The starting design is an antibody Fv set against an HTH araC/xylS-type domain-containing protein from Alphaproteobacteria.

Target sequence: MVAYNFQAQFAPDVESGRKRQTIRRDGKRRHARPGEAVQLYTGMRTKGCRQLGTGICTTSTYCAIREDGITLGNHPKVNIAEFARADGFRDFDHMKQWFRETHGLPFTGRLIAWEPQSS

Starting design: VH: EVQLVESGAEVKKPGSSVKVSCMASGGSSTVSVFSWVRQAPGQGLEWMGGINAFIGFTNYAQKFQGRVTITADASTSTVYMELSSLRSEDTAVYYCARYSFLRRGKSYFLEMAVWGQGTTVTVSS VL: QSALTQPASLSGSPGQSITISCSGSSSDIGDDNYVSWYQQHPGKAPKLIIYDVSTRPSGVSDRLSGSKSGTTASLTISGLQAEDEADYYCSSMNIDLIIVFGGGTKLTVL

Predicted structure:
Amino acid sequence: MVAYNFQAQFAPDVESGRKRQTIRRDGKRRHARPGEAVQLYTGMRTKGCRQLGTGICTTSTYCAIREDGITLGNHPKVNIAEFARADGFRDFDHMKQWFRETHGLPFTGRLIAWEPQSS
Amino acid sequence: EVQLVESGAEVKKPGSSVKVSCMASGGSSTVSVFSWVRQAPGQGLEWMGGINAFIGFTNYAQKFQGRVTITADASTSTVYMELSSLRSEDTAVYYCARYSFLRRGKSYFLEMAVWGQGTTVTVSS
Amino acid sequence: QSALTQPASLSGSPGQSITISCSGSSSDIGDDNYVSWYQQHPGKAPKLIIYDVSTRPSGVSDRLSGSKSGTTASLTISGLQAEDEADYYCSSMNIDLIIVFGGGTKLTVL
Repeated sequence: MVAYNFQAQFAPDVESGRKRQTIRRDGKRRHARPGEAVQLYTGMRTKGCRQLGTGICTTSTYCAIREDGITLGNHPKVNIAEFARADGFRDFDHMKQWFRETHGLPFTGRLIAWEPQSS
Repeated sequence: EVQLVESGAEVKKPGSSVKVSCMASGGSSTVSVFSWVRQAPGQGLEWMGGINAFIGFTNYAQKFQGRVTITADASTSTVYMELSSLRSEDTAVYYCARYSFLRRGKSYFLEMAVWGQGTTVTVSS
Repeated sequence: QSALTQPASLSGSPGQSITISCSGSSSDIGDDNYVSWYQQHPGKAPKLIIYDVSTRPSGVSDRLSGSKSGTTASLTISGLQAEDEADYYCSSMNIDLIIVFGGGTKLTVL
């Protein structure tokens, strides 16, 4: 079971099920693997901590975000506009700016996607 | 009880392309992950690639990278596989498979539990 | 070709038990892989019969069982019946959803 925290701006889309993916840097904690439960939060480690929902991981794969595009997994063509919208952005320019400001570009990490569970 | 219905048989010339469809219907499963698997006459199963249709993620077997494209149309619950630059060795039955979450105790497993009937593609001059 | 090695054919008499092996590397049959088995009758689509090494989906006979030792998975069919005559495939899926199949085993029941 792996927990993921979301900034307030993404919380409504995660809670509604419109956003079923996140892009995270590889770090000390491992990421969810297919079939593994995920717990979705906003405000983790704060008084405002709230659970947005739960899911079961469907996809966990390499992701790179660059100024000129996106790489997912082992060399697929990526529809960058559709991918940006799936991740909660208006388009790739919005996504690129957010990643540039938050993490810097190029960004490398993992795409984690889930199927929401009814509780 | 999800069912997968694939498009009809195709006869193609070398050098052309084929696009096979797979329409999902019925059932309560919401998992939007699919694979395409082919089987040449008298040969084994060969995974070609897959798609997570909700997020638009695709992944391909290295052998087919550059020749295969898998897409989805959510409005029609249909997944497509297109194979280009066809050769005689691409003659095969092409299956779509939809993943389901299967349980073992408290754990889930993402498995190809539902299969289409297969589409025969014949490549001949 | 296939990263998973199966015997090309096996045969057995009704009532006997047989075991189909599936050998791979540690990267194909290891701790981070999901091992499954499929049964395919002539002219039919494959049917999932074992997942996560040893678990049977609902509706699959308890005569079929799976196991793994090291980097070799095994499917055992006990009490062989004519309906068991089919092709059998092992598969491995990694965390990136890359799948490889074994070459398949044609089982004949004499």

Structures and binding outcomes here are all computed predictions, not measurements. Numbering is sequential along each chain; binder residues carry VH or VL, and unlabelled residues belong to the target.

In CDR-H2, VH Asn52 hydrogen-bonds to Thr58 and Thr59 on a target strand, with VH Phe54, VH Ile55 and VH Phe57 packing nearby. CDR-H3 covers Ile56, Thr58 and Glu115. VL Asp32 and VL Asp96 form salt bridges with Arg33 and Arg110, respectively. Each mutant is built from, and compared with, the best design so far, the incumbent.

## Mutant 1

Should I expect VH Val31→Tyr, VH Phe57→His and VH Phe101→His to leave binding intact, or change it?

Result: Change it, much for the worse, by prediction. Originally VH Phe57 lies against Thr59, Thr61 and Leu72, VH Phe101 covers Ile56, Thr58 and Glu115, and VH Val31 grazes Glu115. Polar histidines may suit these patches poorly, but no reliable pose emerges to show it.

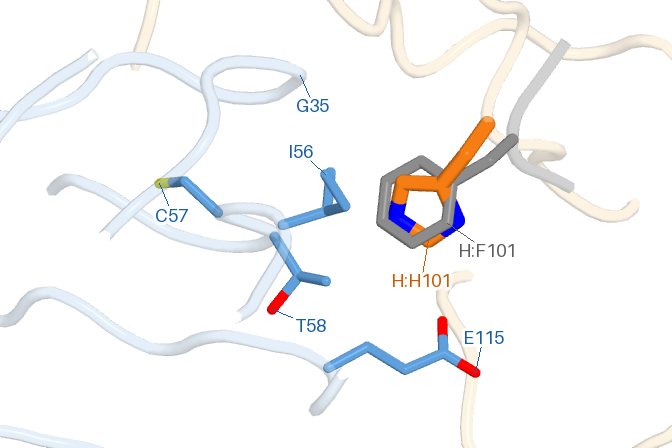
VH Phe101→His near Ile56, Thr58 and Glu115, with the old side chain gray, the new one orange and target residues blue. Only one of the repeated predictions is pictured each time, with dashes for its possible hydrogen bonds; a bond that most other predictions lack is treated as absent in the text.

## Mutant 2

Do VH Phe101→Met and VL Ile95→Met affect binding?

Result: They don't appear to in the model, so the incumbent stays. VH Met101 keeps only Ile56, while VH Val31 picks up Thr58 and Glu115, perhaps compensating. VL Met95 still rests on Arg33, although VL Asp32 loses its backbone hydrogen bond there.

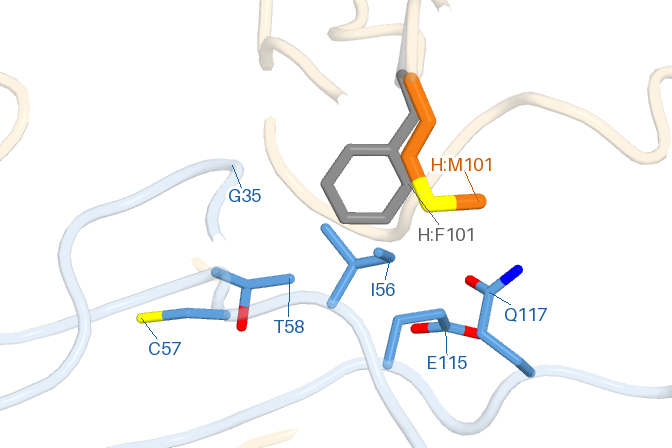
VH Phe101→Met near Ile56, Thr58 and Glu115.

## Mutant 3

What do VH Gly56→Asn and VL Asp96→Glu do to affinity?

Result: They raise predicted affinity, and both carry forward. VL Glu96 retains the Arg110 salt bridge and Thr61 hydrogen bond, and its longer chain also packs against Thr61. VH Asn56 brushes His75 and Glu82, where glycine had no lasting contact. Either mutation could be responsible.

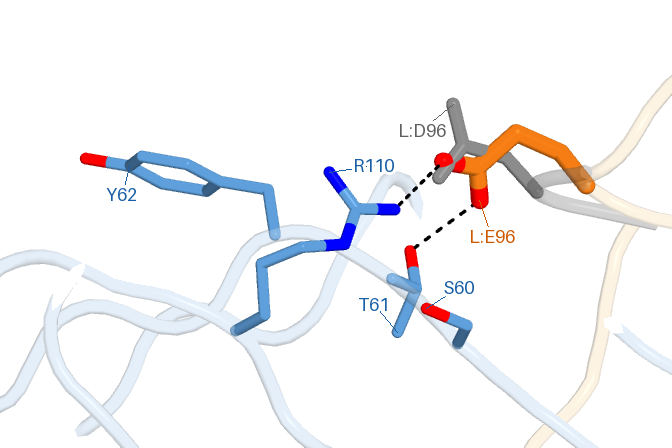
VL Asp96→Glu beside Thr61 and Arg110.

## Mutant 4

Would VH Tyr108→Leu and VL Ile95→Gln strengthen the grip?

Result: No, the modelled grip is far weaker. VH Leu108 still meets Ile56 and VL Gln95 still meets Arg33, so the contacts leave the drop unexplained.

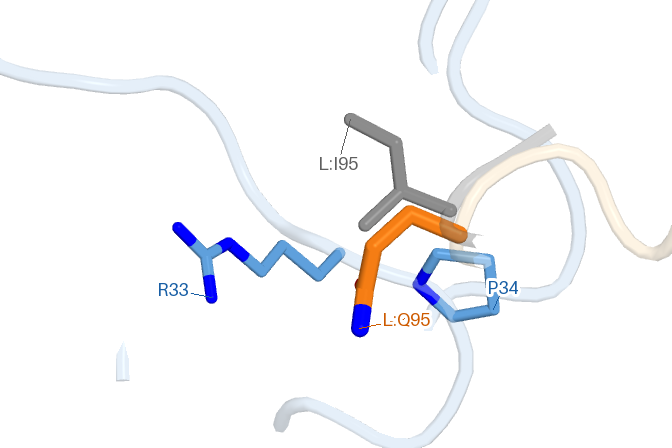
VL Ile95→Gln beside Arg33 and Pro34.

## Mutant 5

Is a mutant with VH Phe54→Leu, VH Phe57→Val and VH Phe101→Trp likely to gain or lose affinity?

Result: It is predicted to lose a great deal. The rings at VH 54 and VH 57, which cover Arg20 and the patch from Thr59 to His75, give way to smaller groups, while the ring over Ile56 grows. Without a dependable pose, poor fit is only a guess.

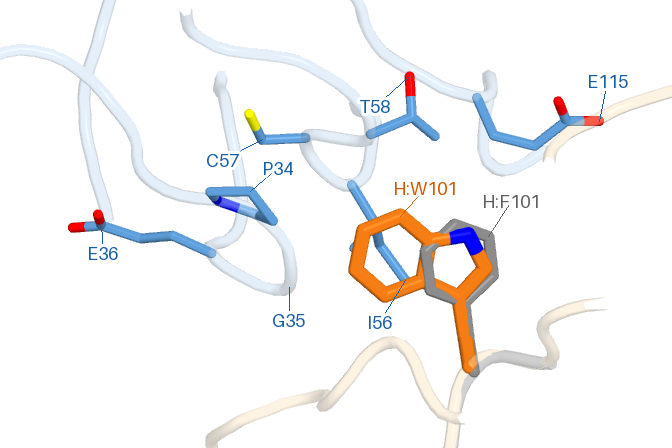
VH Phe101→Trp, overlaid on the incumbent's pose, near Ile56, Thr58 and Glu115.

## Mutant 6

How do VH Val33→Arg and VH Phe54→Leu rate for binding?

Result: Very harmful, the prediction suggests. VH Val33 sits against Thr58, but the long, charged arginine finds no stable partner. VH Leu54 still reaches Arg20. Nearby, VH Phe57 and VH Thr58 lose their packing on His75, and a new backbone bond from VH Asn56 to Lys77 apparently cannot compensate.

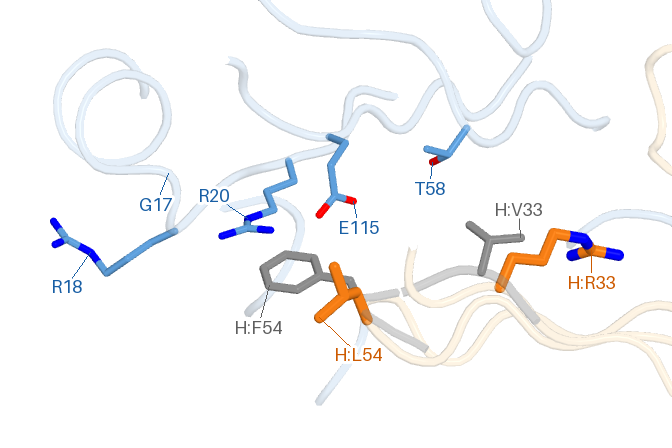
VH Phe54→Leu and VH Val33→Arg, with Arg20 and Thr58.

## Mutant 7

Should I expect VH Tyr108→Lys, VL Tyr34→Phe and VL Ile95→Leu to preserve binding, or change it?

Result: Expect it to stay about intact; the incumbent remains. VH Lys108 holds Ile56, plausibly through its hydrocarbon stem, and VL Leu95 holds Arg33. VL 34 only skims Arg33 and Pro34 with either ring. Contacts around His75 shift as in mutant 6, so that shift alone probably does not explain the earlier loss.

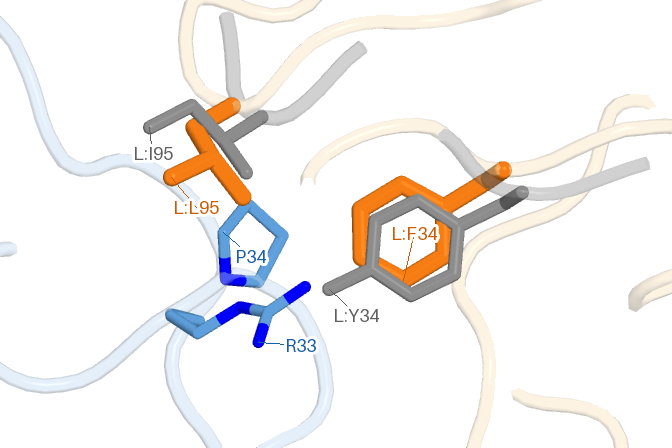
VL Ile95→Leu and VL Tyr34→Phe beside Arg33 and Pro34.

## Mutant 8

Do VH Val33→His and VL Tyr34→Glu affect binding?

Result: They seem to: predicted binding weakens sharply. VH His33 still touches Thr58, while VL Glu34 gives up tyrosine's light contact with Arg33 and Pro34. Together with mutant 6, this hints that VH 33 prefers something small and nonpolar, though neither mutant isolates it.

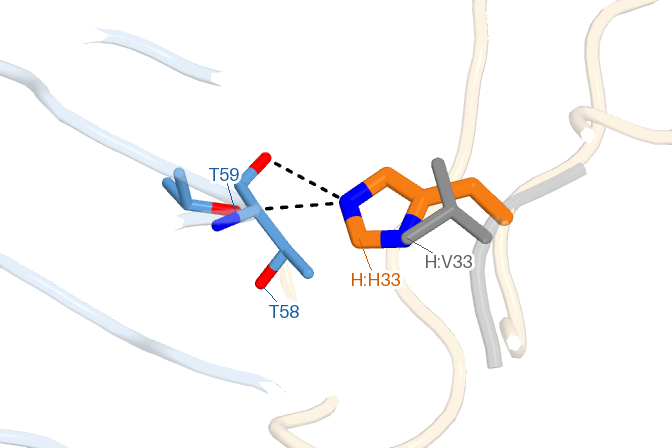
VH Val33→His beside Thr58 and Thr59.

## Mutant 9

What do VH Asn52→Tyr and VH Phe54→Ile do to affinity?

Result: They lower computed affinity greatly, and the pose becomes uncertain. A bulky tyrosine probably cannot reproduce asparagine's hydrogen bonds to Thr58 and Thr59, and isoleucine offers Arg20 no aromatic face.

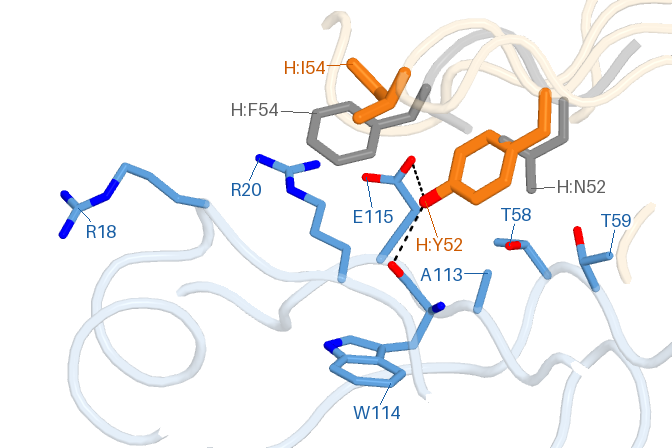
VH Asn52→Tyr and VH Phe54→Ile, with Arg20, Thr58 and Thr59.

## Mutant 10

Would VH Phe54→Trp and VL Asn94→Asp strengthen the grip?

Result: Yes, the predicted grip strengthens, making this the new incumbent. VH Trp54 inherits the contact with Arg20, and its broader ring may favor a cation–π interaction. VL 94 makes no sustained target contact before or after, but an indirect contribution remains possible.

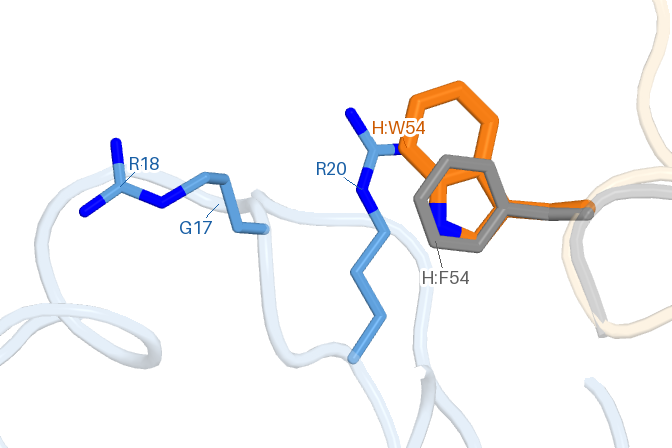
VH Phe54→Trp near Gly17, Arg18 and Arg20.

## Mutant 11

Is a mutant with VH Val31→Thr, VL Asp32→Glu and VL Ile95→Val likely to gain or lose affinity?

Result: It is predicted to gain, and all three mutations are kept. VH Thr31 settles against Glu115, where the incumbent's valine had no consistent contact, and neighboring VH Ser32 adds a backbone hydrogen bond to Glu115. VL Glu32 preserves the Arg33 salt bridge and VL Val95 the packing. The Glu115 contacts are a plausible but unproven cause.

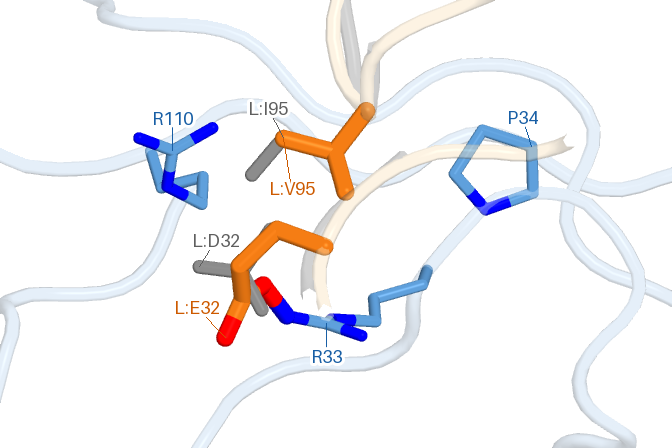
VL Ile95→Val and VL Asp32→Glu, with Arg33 and Pro34.

## Mutant 12

How do VH Thr58→Ala and VL Val95→Ile rate for binding?

Result: Harmful, most likely, going by the model. Alanine keeps the backbone bond to His75 but loses threonine's side-chain hydrogen bond and packing, which may explain the decline. VL Ile95 still contacts Arg33, and VH Trp54 additionally reaches Arg18.

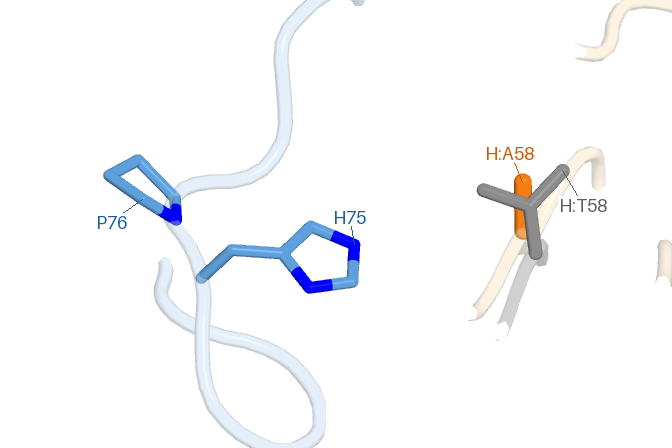
VH Thr58→Ala beside His75 and Pro76.

## Mutant 13

Should I expect VH Ile55→Leu and VL Glu96→Asp to leave binding intact, or change it?

Result: Expect a large change for the worse. VH Leu55 keeps Gln21 and Ala113 but misses Thr59, and VH Asn56 loses the hydrogen bond it now makes to Glu82. VL Asp96 retains its contacts with Thr61 and Arg110, so altered branching at VH 55 is the likelier, though unconfirmed, cause.

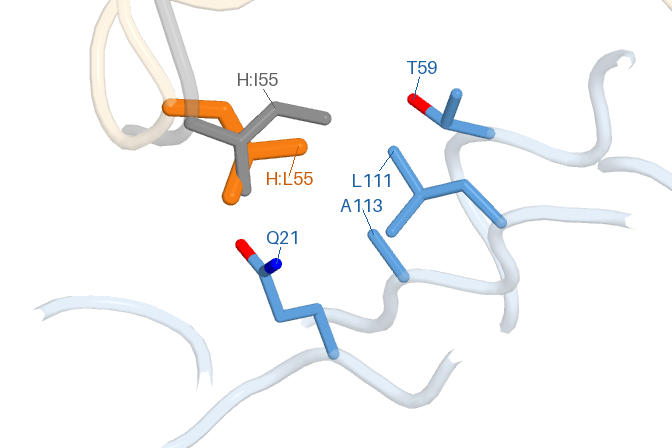
VH Ile55→Leu among Gln21, Thr59 and Ala113.

## Mutant 14

Do VH Ala53→Thr and VH Lys106→Ser affect binding?

Result: They seem to: modelled binding weakens greatly. Neither position engages the target steadily in either form, so contacts offer no explanation. A change in the shape of CDR-H2 or CDR-H3 is conceivable.

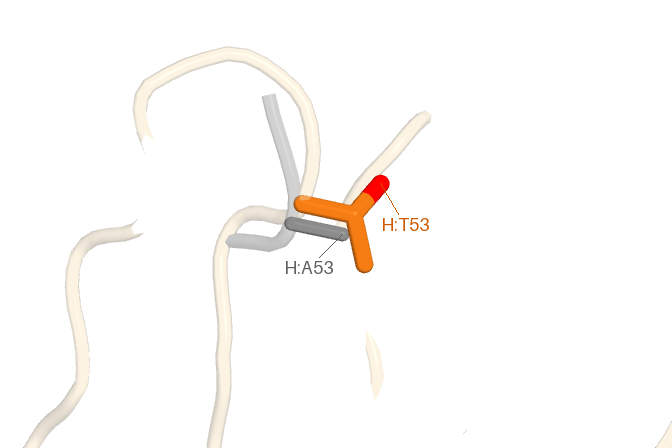
VH Ala53→Thr, with no target residue close enough to draw.

## Mutant 15

What do VH Ser28→Thr, VL Ile29→Met and VL Val35→Ile do to affinity?

Result: They leave predicted affinity about unchanged and are not adopted. These conservative swaps in CDR-H1 and CDR-L1 make no regular target contact before or after. VL Tyr34 gains packing on Arg33 without evident benefit.

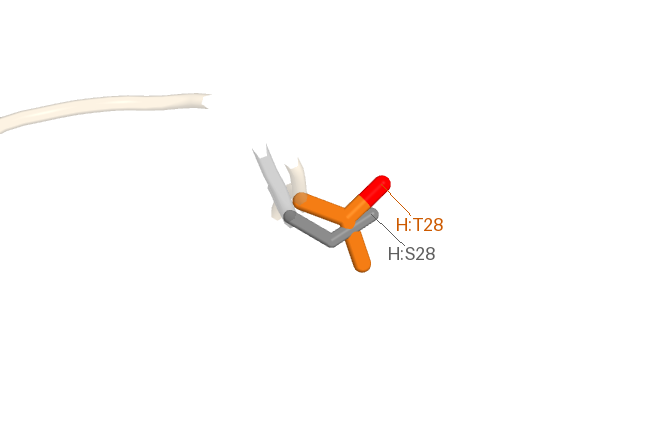
VH Ser28→Thr, with no target residue near enough to show.

## Mutant 16

Would VH Phe57→Leu and VL Asp31→Asn strengthen the grip?

Result: No, the computed grip weakens severely. VH Leu57 reaches Leu72 and His75 but no longer Thr59 or Thr61, and VH Ile55 loses Ala113. Leucine may be too small to span the patch. VL Asn31 also drops aspartate's charge and its faint contact with Arg33.

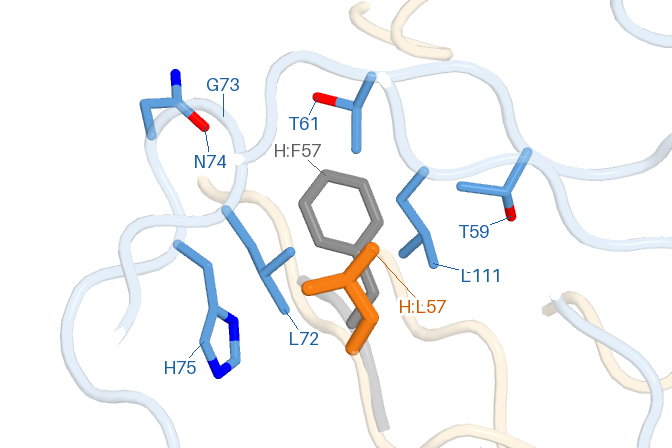
VH Phe57→Leu among Thr59, Thr61, Leu72 and His75.

## The final design

The best design overall is mutant 11, predicted to bind far better than the start, with a confidently modelled interface. It carries VH Val31→Thr, VH Phe54→Trp, VH Gly56→Asn, VL Asp32→Glu, VL Asn94→Asp, VL Ile95→Val and VL Asp96→Glu.

Final design: VH: EVQLVESGAEVKKPGSSVKVSCMASGGSSTTSVFSWVRQAPGQGLEWMGGINAWINFTNYAQKFQGRVTITADASTSTVYMELSSLRSEDTAVYYCARYSFLRRGKSYFLEMAVWGQGTTVTVSS VL: QSALTQPASLSGSPGQSITISCSGSSSDIGDENYVSWYQQHPGKAPKLIIYDVSTRPSGVSDRLSGSKSGTTASLTISGLQAEDEADYYCSSMDVELIIVFGGGTKLTVL

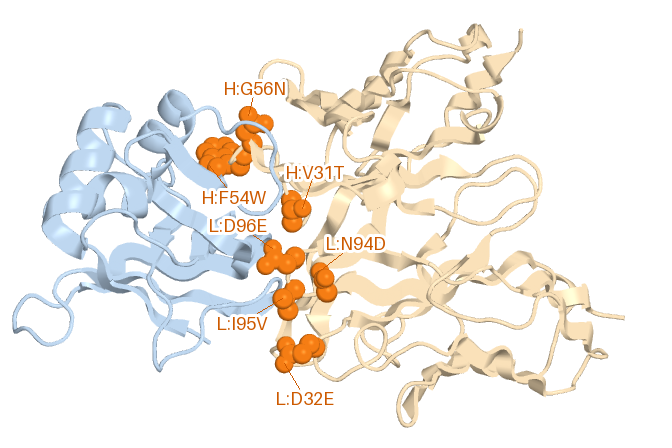
The final complex, with the target pale blue, the binder pale orange and side chains changed from the start as orange spheres.

## What the target wants

Because mutations came in groups, these preferences are inferences. The predictions favor a CDR-H2 that mixes rings with compact polar groups: tryptophan at VH 54 against Arg20, phenylalanine at VH 57 across Thr59, Thr61, Leu72 and His75, and isoleucine at VH 55. Hydrogen bonds run from VH Asn52 to Thr58 and Thr59, VH Asn56 to Glu82, and VH Thr58 to His75.

They also favor small valine at VH 33 on Thr58, VH Thr31 and VH Ser32 beside Glu115, and phenylalanine, or possibly methionine, at VH 101 over Ile56. Acidic residues at VL 32 and VL 96, both glutamate in the best design, pair with Arg33 and Arg110. VL 95 accepts several nonpolar side chains.

The predictions disfavor aliphatic replacements at VH 54 and VH 57, histidine at VH 57, bulk at VH 33 or VH 52, leucine at VH 55, and trimming VH Thr58. Histidine or tryptophan at VH 101 appears only in poor mutants, as does the pairing of VH Leu108 with VL Gln95. Even residues without target contacts deserve care, as changing VH Ala53 and VH Lys106 together brings a large predicted loss.